Designing a minibinder against human NEURL4

The surface that this binder covers on human Neuralized-like protein 4 (NEURL4) consists mostly of loops, with contributions from strands and a helical segment. It mixes aromatic and other nonpolar side chains with polar and charged ones.

Target sequence: TLEFLENHGKNILLSNGNRTATRVASYNQGIVVINQPLVPQLLVQVRIDFLNRQWTSSLVLGVITCAPERLNFPASACALKRAAWLLRGRGVFHNGLKICEKFGPNLDTCPEGTILGLRLDSSGGLHLHVNGVDQGVAVPDVPQPCHALVDLYGQCEQVTIVNP

Starting binder sequence, 83 residues: SKEDLAKKLIELYKKALELVEKGASEEEIRKLLEEVVKIAEELGDEYLIDFAKLALEEFEDGDLDLLRYYIELALEYAEELLE

Predicted starting complex, target first:
Amino acid sequence: TLEFLENHGKNILLSNGNRTATRVASYNQGIVVINQPLVPQLLVQVRIDFLNRQWTSSLVLGVITCAPERLNFPASACALKRAAWLLRGRGVFHNGLKICEKFGPNLDTCPEGTILGLRLDSSGGLHLHVNGVDQGVAVPDVPQPCHALVDLYGQCEQVTIVNP
Amino acid sequence: SKEDLAKKLIELYKKALELVEKGASEEEIRKLLEEVVKIAEELGDEYLIDFAKLALEEFEDGDLDLLRYYIELALEYAEELLE
Repeated sequence: TLEFLENHGKNILLSNGNRTATRVASYNQGIVVINQPLVPQLLVQVRIDFLNRQWTSSLVLGVITCAPERLNFPASACALKRAAWLLRGRGVFHNGLKICEKFGPNLDTCPEGTILGLRLDSSGGLHLHVNGVDQGVAVPDVPQPCHALVDLYGQCEQVTIVNP
Repeated sequence: SKEDLAKKLIELYKKALELVEKGASEEEIRKLLEEVVKIAEELGDEYLIDFAKLALEEFEDGDLDLLRYYIELALEYAEELLE
């Protein structure tokens, strides 16, 4: 069963059998990780449950390639180095650098109720899904094993894992 | 103006890198990084704030490699904002 790991950002409260993550303070310290590594048959989906529009930036999605159970998470996903491949705004980032200027929709403008999905294809390409629609390959060859990551950053205060 | 604040932030980060390379006092560098945090908070940009606080934290921990890393991330981001 897909759940968020108990190891998470300091401002996260897990609920709903660890399928819902809420950021209960500030705008950061909101990293959560899915408990199973991505495999080609697995589509990990989260629904944006609650946004606070006082912030300008919103959630970050991505993958981490190191073992997440004992990782000391930084305040924001952008501080992860070689271990992470991130979707932020319209950009794709790795090792602190923007590697794709525009990919898919702007995550900073996704409304409450949006369902965001991550999966690997058979070639190791990372796909973003938005409300069930495959946006294509964001990252062509992600090292495996990797885990899906959500940073409840800025506007994003709550997400829930949903089944496909 | 927000543009003026961003330009000042960039100048202070570049000065911080210079001071670190020439071995300036820890107090001088700390005061400069604390001013960077203040300016980032005045700008109100969440990523600028995060990078500034991370830089100060790594300086206080004595990790100059990570300090340089976060300053470089902040500079790249701040310059994109001015475009």

Each mutant is made from, and compared with, the best design so far, called the reference. All structures and outcomes are predictions rather than measurements, and real binding may differ.

1. Is threonine in place of Asp50, in the binder's third helix, predicted to impair binding? Result: No; predicted binding is equally poor. Neither this mutant nor the starting design can be placed reliably on the target, so there are no contacts to compare. The starting design remains the reference.

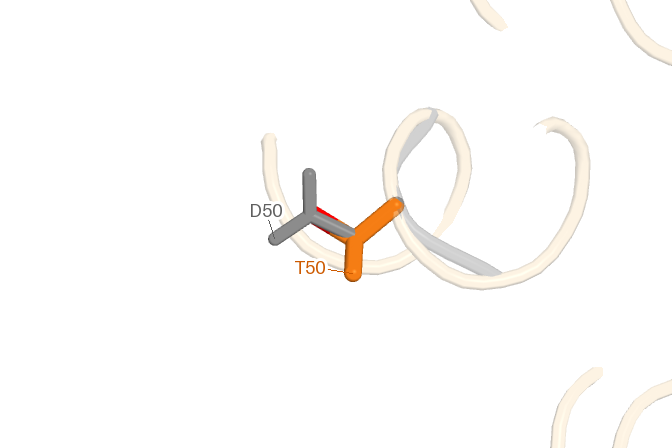
Threonine in place of binder Asp50, with the old side chain gray and the new one orange; target residues, blue in these close-ups, are too distant to appear. Throughout, dashed lines are the polar contacts of just the one model drawn; the description keeps to bonds found in a majority of the models.

2. Hypothetically, would tryptophan in place of Glu58 in helix 3, with glutamate in place of Leu66 in helix 4, make the binder worse or better? Result: Neither, according to the prediction. An acidic side chain becomes nonpolar and a nonpolar one acidic, but the binder's position stays uncertain. Both swaps are dropped.

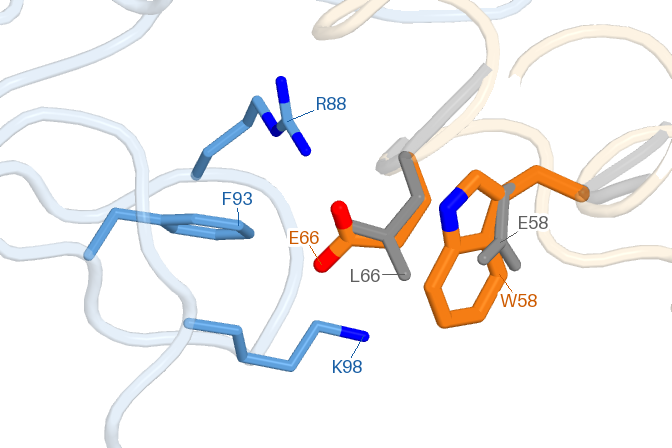
Tryptophan at binder position 58 and glutamate at 66, with target Arg88, Phe93 and Lys98.

3. Is a mutant with aspartate in place of Glu57, tryptophan in place of Glu58 and arginine in place of Asp61 worse at binding than the reference? Result: No, they are predicted to be comparably poor. Making this stretch of helix 3 less acidic yields no dependable binding arrangement, and the reference stands.

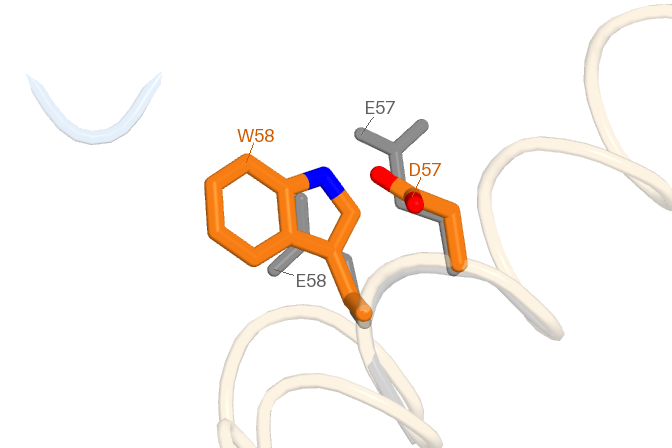
Aspartate at binder position 57 and tryptophan at 58, with no target residue nearby.

4. Do phenylalanine in place of Tyr13 and isoleucine in place of both Val20 and Val36 make the binder's association with the target less stable? Result: No, computed stability is about as poor as before. These conservative swaps in helices 1 and 2 leave the docking unresolved, and none is kept.

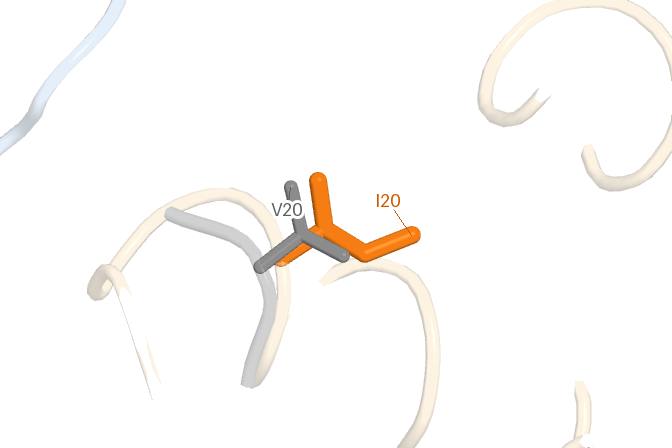
Isoleucine in place of binder Val20, with no target residue within range.

5. Do aspartate in place of Leu66 and tyrosine in place of Leu73, both in binder helix 4, impair binding? Result: No, they greatly improve predicted binding. The binder now takes a well-defined position. Its Asp66 forms a salt bridge with target Lys81, while its Tyr73 rests against target Cys78, Phe93 and Gly96. Charge pairing and a broad ring on a nonpolar patch could both help, but their shares cannot be separated here. This mutant becomes the reference.

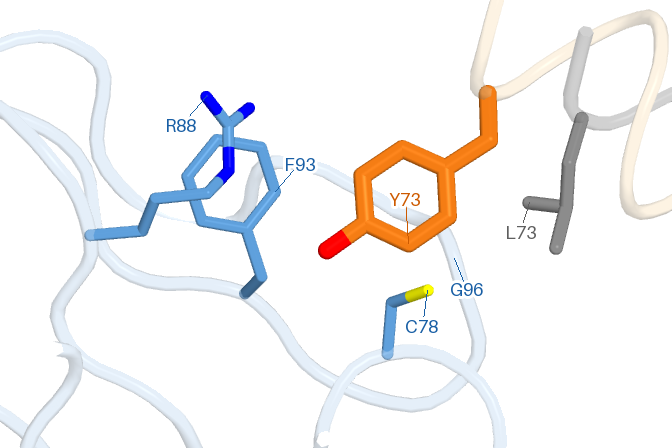
Tyrosine in place of binder Leu73, with target Cys78, Arg88, Phe93 and Gly96.

6. Would tryptophan in place of Glu46 and histidine in place of Asp50, both in helix 3, make the binder worse or better? Result: Far worse, by prediction. In the reference, Glu46 lies against target Tyr27, Trp55 and Tyr153 and hydrogen-bonds to target Thr56. Binder Asp50 hydrogen-bonds to target Tyr27, Asn28 and Tyr153. The mutant no longer docks reliably, perhaps because bulky rings cannot fit this network, though either swap could be responsible. Both are discarded.

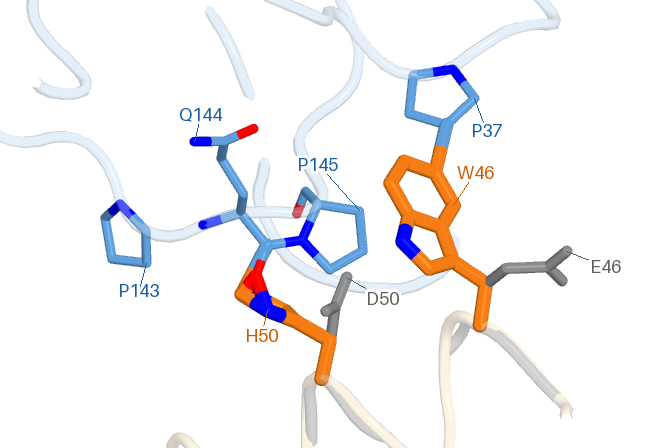
Tryptophan at binder position 46 and histidine at 50, with target Pro37, Pro143, Gln144 and Pro145.

7. Is a helix 4 mutant with glutamate in place of Asp65, glutamine in place of Asp66 and leucine in place of Tyr73 worse at binding than the reference? Result: No, their predicted binding is comparable. Binder position 65 makes no lasting contact, Gln66 only grazes target Lys81, and Leu73 only grazes target Gly96. New hydrogen bonds, from binder Glu46 to target Ser57 and binder Asp50 to target Ser76, may compensate. Apparently neither the salt bridge nor the ring from mutant 5 is indispensable. The reference is unchanged.

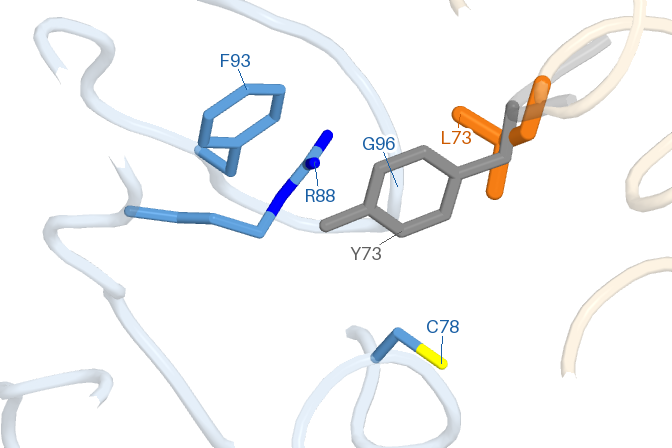
Leucine in place of binder Tyr73, with target Cys78, Arg88, Phe93 and Gly96.

8. Do glutamine in place of Glu76 and isoleucine in place of Glu80, in binder helix 4, make the association less stable? Result: Yes, the modelled association becomes far less stable. Both reference glutamates form salt bridges with target Lys98, although Glu76 also sits near the target's like-charged Glu101. Without them the binder has no clear placement, suggesting that negative charge here helps orient it. The swaps are dropped.

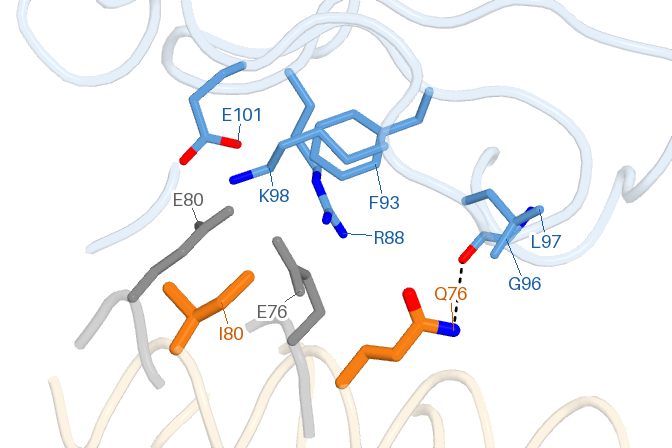
Glutamine at binder position 76 and isoleucine at 80, with target residues including Phe93, Lys98 and Glu101.

9. Do arginine in place of Asp61 in binder helix 3 and lysine in place of Glu72 in helix 4 impair binding? Result: No, they slightly improve predicted binding. Neither position touches the target consistently, before or after. Binder Glu46 gains a hydrogen bond to the backbone of target Ser57, but no direct contact by the new residues explains the gain. Both swaps enter the reference.

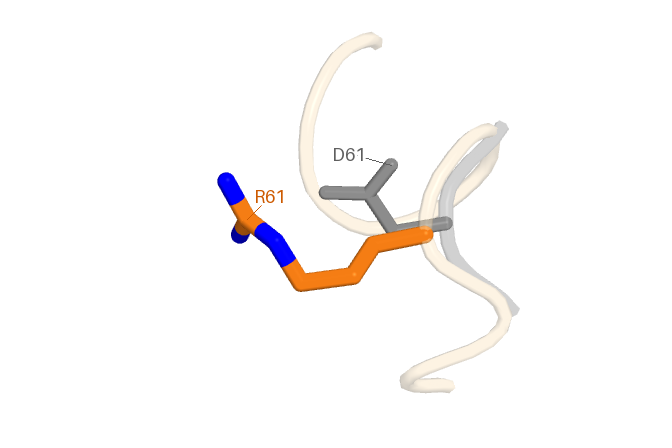
Arginine in place of binder Asp61, with no target residue close enough to show.

10. Would valine in place of Tyr47 in helix 3, together with aspartate in place of Tyr69 and Tyr77 and asparagine in place of Tyr73 in helix 4, make the binder worse or better? Result: Probably worse, though the prediction leaves doubt. Binder Tyr47 spans target Ser57, Cys78, Arg88 and Tyr153, whereas valine reaches only Tyr153. Binder Asp69 touches target Leu97 instead of Lys81, Asn95 and Gly96, and binder Asn73 trades ring packing for a hydrogen bond to target Gly96. Binder Asp77 gains a salt bridge with target Arg88, while binder Glu80 loses its bridge to target Lys98. The new polar contacts seem not to repay the losses, and the reference stands.

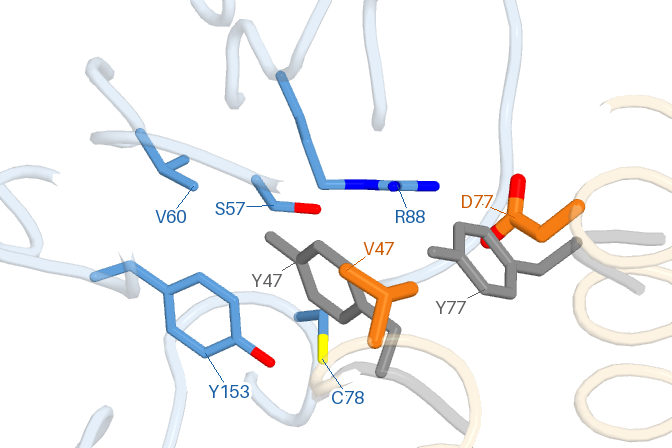
Valine at binder position 47 and aspartate at 77, with target Ser57, Val60, Cys78, Arg88 and Tyr153.

11. Is a helix 4 mutant with leucine in place of Tyr73, methionine in place of Glu76 and leucine in place of Glu80 worse at binding than the reference? Result: Yes, it is predicted to be worse. Binder Leu73 keeps only the contact with target Gly96, while binder Met76 picks up target Phe93. Binder Leu80 merely brushes target Lys98 and cannot form a salt bridge. Since mutant 7 tolerates Leu73, the lost charge is a plausible cause. Nothing is carried forward.

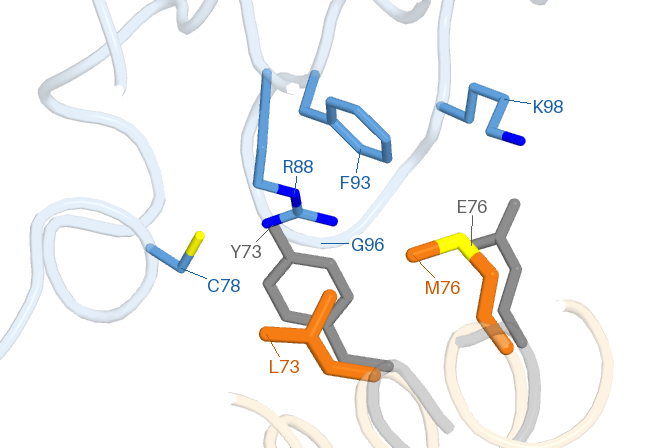
Leucine at binder position 73 and methionine at 76, with target residues including Phe93, Gly96 and Lys98.

12. Do leucine in place of Glu46 and tyrosine in place of Phe51 in binder helix 3, plus leucine in place of Tyr73, methionine in place of Glu76 and tryptophan in place of Tyr77 in helix 4, make the association less stable? Result: No, it is predicted to become far more stable. Binder Leu46 nestles against target Tyr27, Trp55 and Tyr153, whose rings plausibly suit a nonpolar side chain better than a charged one. Binder Tyr51 still touches target Cys78, and its added hydroxyl allows a hydrogen bond to target Arg88. The new helix 4 residues make little or no contact. This points toward the helix 3 swaps, although neither is tested alone. All five enter the reference.

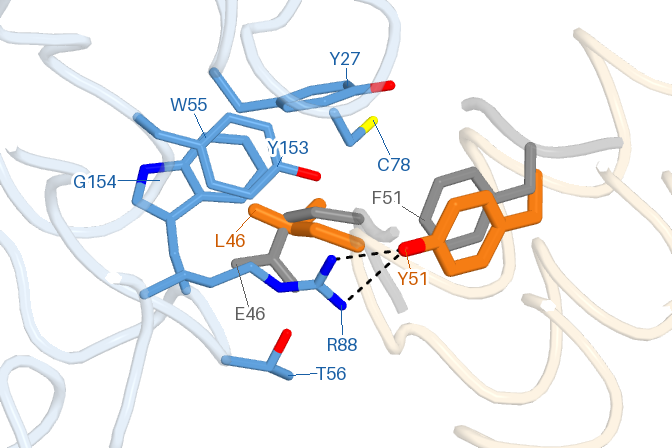
Leucine at binder position 46 and tyrosine at 51, with target residues including Tyr27, Trp55, Cys78, Arg88 and Tyr153.

13. Do threonine in place of Leu43 in helix 2 and lysine in place of Glu83 at the binder's C-terminus impair binding? Result: No, computed binding improves slightly. Neither position engages the target steadily. Binder Leu73 settles more closely against target Leu97, but any link to the swaps is unclear. This mutant becomes the reference.

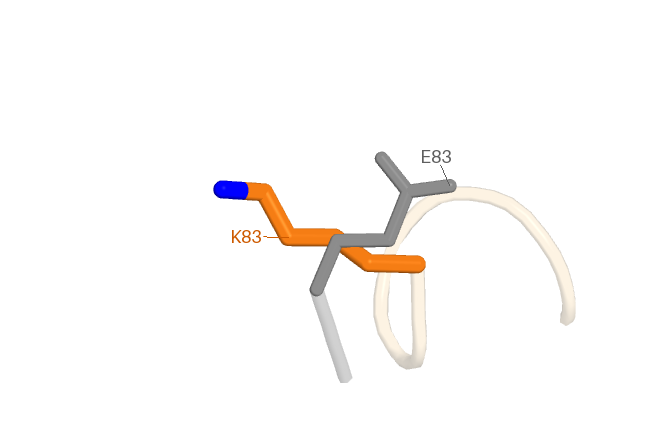
Lysine in place of binder Glu83, with no target residue nearby.

14. Would tryptophan in place of Leu46 in helix 3, with aspartate in place of Tyr69, histidine in place of Leu73 and tyrosine in place of Glu80 in helix 4, make the binder worse or better? Result: Far worse in the prediction, with no reliable docking. In the reference, Leu46 meets the target's aromatic cluster, Tyr69 contacts target Lys81 and Asn95, Leu73 covers target Gly96 and Leu97, and Glu80 pairs with target Lys98. Tryptophan may be too large, as in mutant 6, and removing Glu80 echoes mutants 8 and 11, but no single cause is isolated. The reference stays.

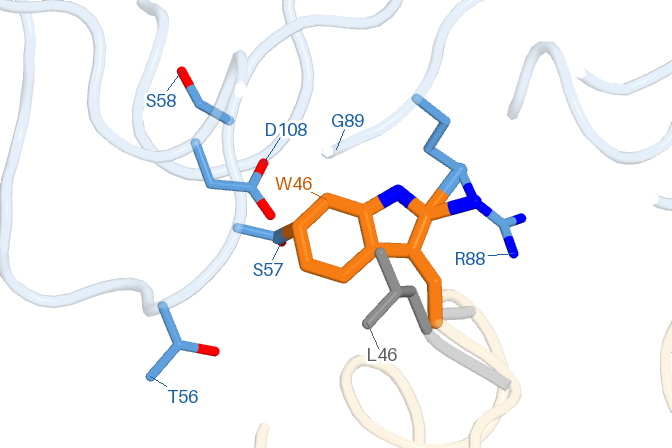
Tryptophan in place of binder Leu46, with target residues including Thr56, Ser57, Arg88 and Asp108.

15. Is a mutant with lysine in place of Glu42 in helix 2, plus leucine in place of Met76, tyrosine in place of Trp77 and lysine in place of Glu79 in helix 4, worse at binding than the reference? Result: No, it is predicted to be better. Binder Leu76 touches target Leu97 more lightly than methionine does, and binder Tyr77 skims target Ser57 as well as Arg88. Binder positions 42 and 79 make no lasting contact, so the interface does not explain the gain. All four swaps are kept.

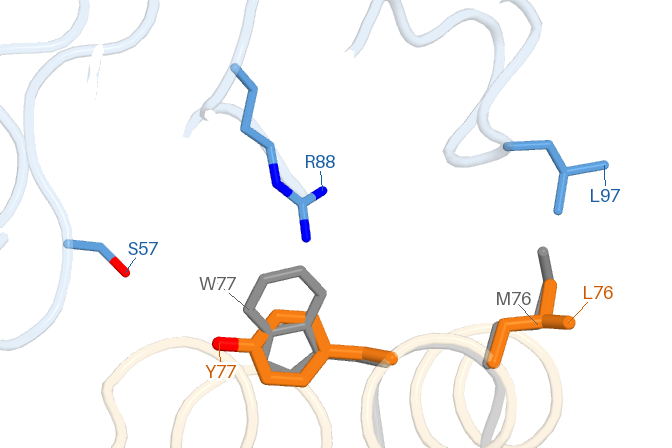
Leucine at binder position 76 and tyrosine at 77, with target Ser57, Arg88 and Leu97.

Mutant 15 is the best design overall, with a confidently modelled interface and far better predicted binding than the start.

Final sequence: SKEDLAKKLIELYKKALELVEKGASEEEIRKLLEEVVKIAEKTGDLYLIDYAKLALEEFERGDLDDLRYYIKLALLYAKELLK

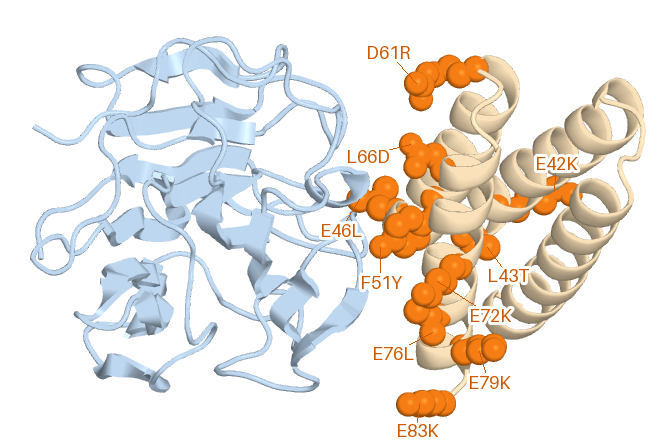
The whole final complex, with the target pale blue, the binder pale orange and side chains that differ from the start as orange spheres.

The predictions favor an interface carried by binder helices 3 and 4. On helix 3, they favor a medium-sized nonpolar residue, Leu46, against target Tyr27, Trp55 and Tyr153, with a broad ring, Tyr47, beside it. Binder Asp50 supplies hydrogen bonds to target Tyr27, Ser76 and Tyr153, binder Tyr51 offers a hydroxyl to target Arg88, and binder Leu54 covers target Ala79.

On helix 4, they favor aspartate at 66 facing target Lys81, though glutamine appears tolerated. Tyrosines at 69 and 70 and leucine or tyrosine at 73 provide packing. Glutamate is preferred at 80: every mutant replacing it fares worse, although always alongside other swaps, and the final model shows it near target Glu101 without the earlier salt bridge.

The predictions argue against tryptophan at binder position 46, removing the acids at both 76 and 80, and probably exchanging the interface tyrosines for small residues. Added positive charge away from the interface accompanies several gains, for reasons the contacts do not reveal.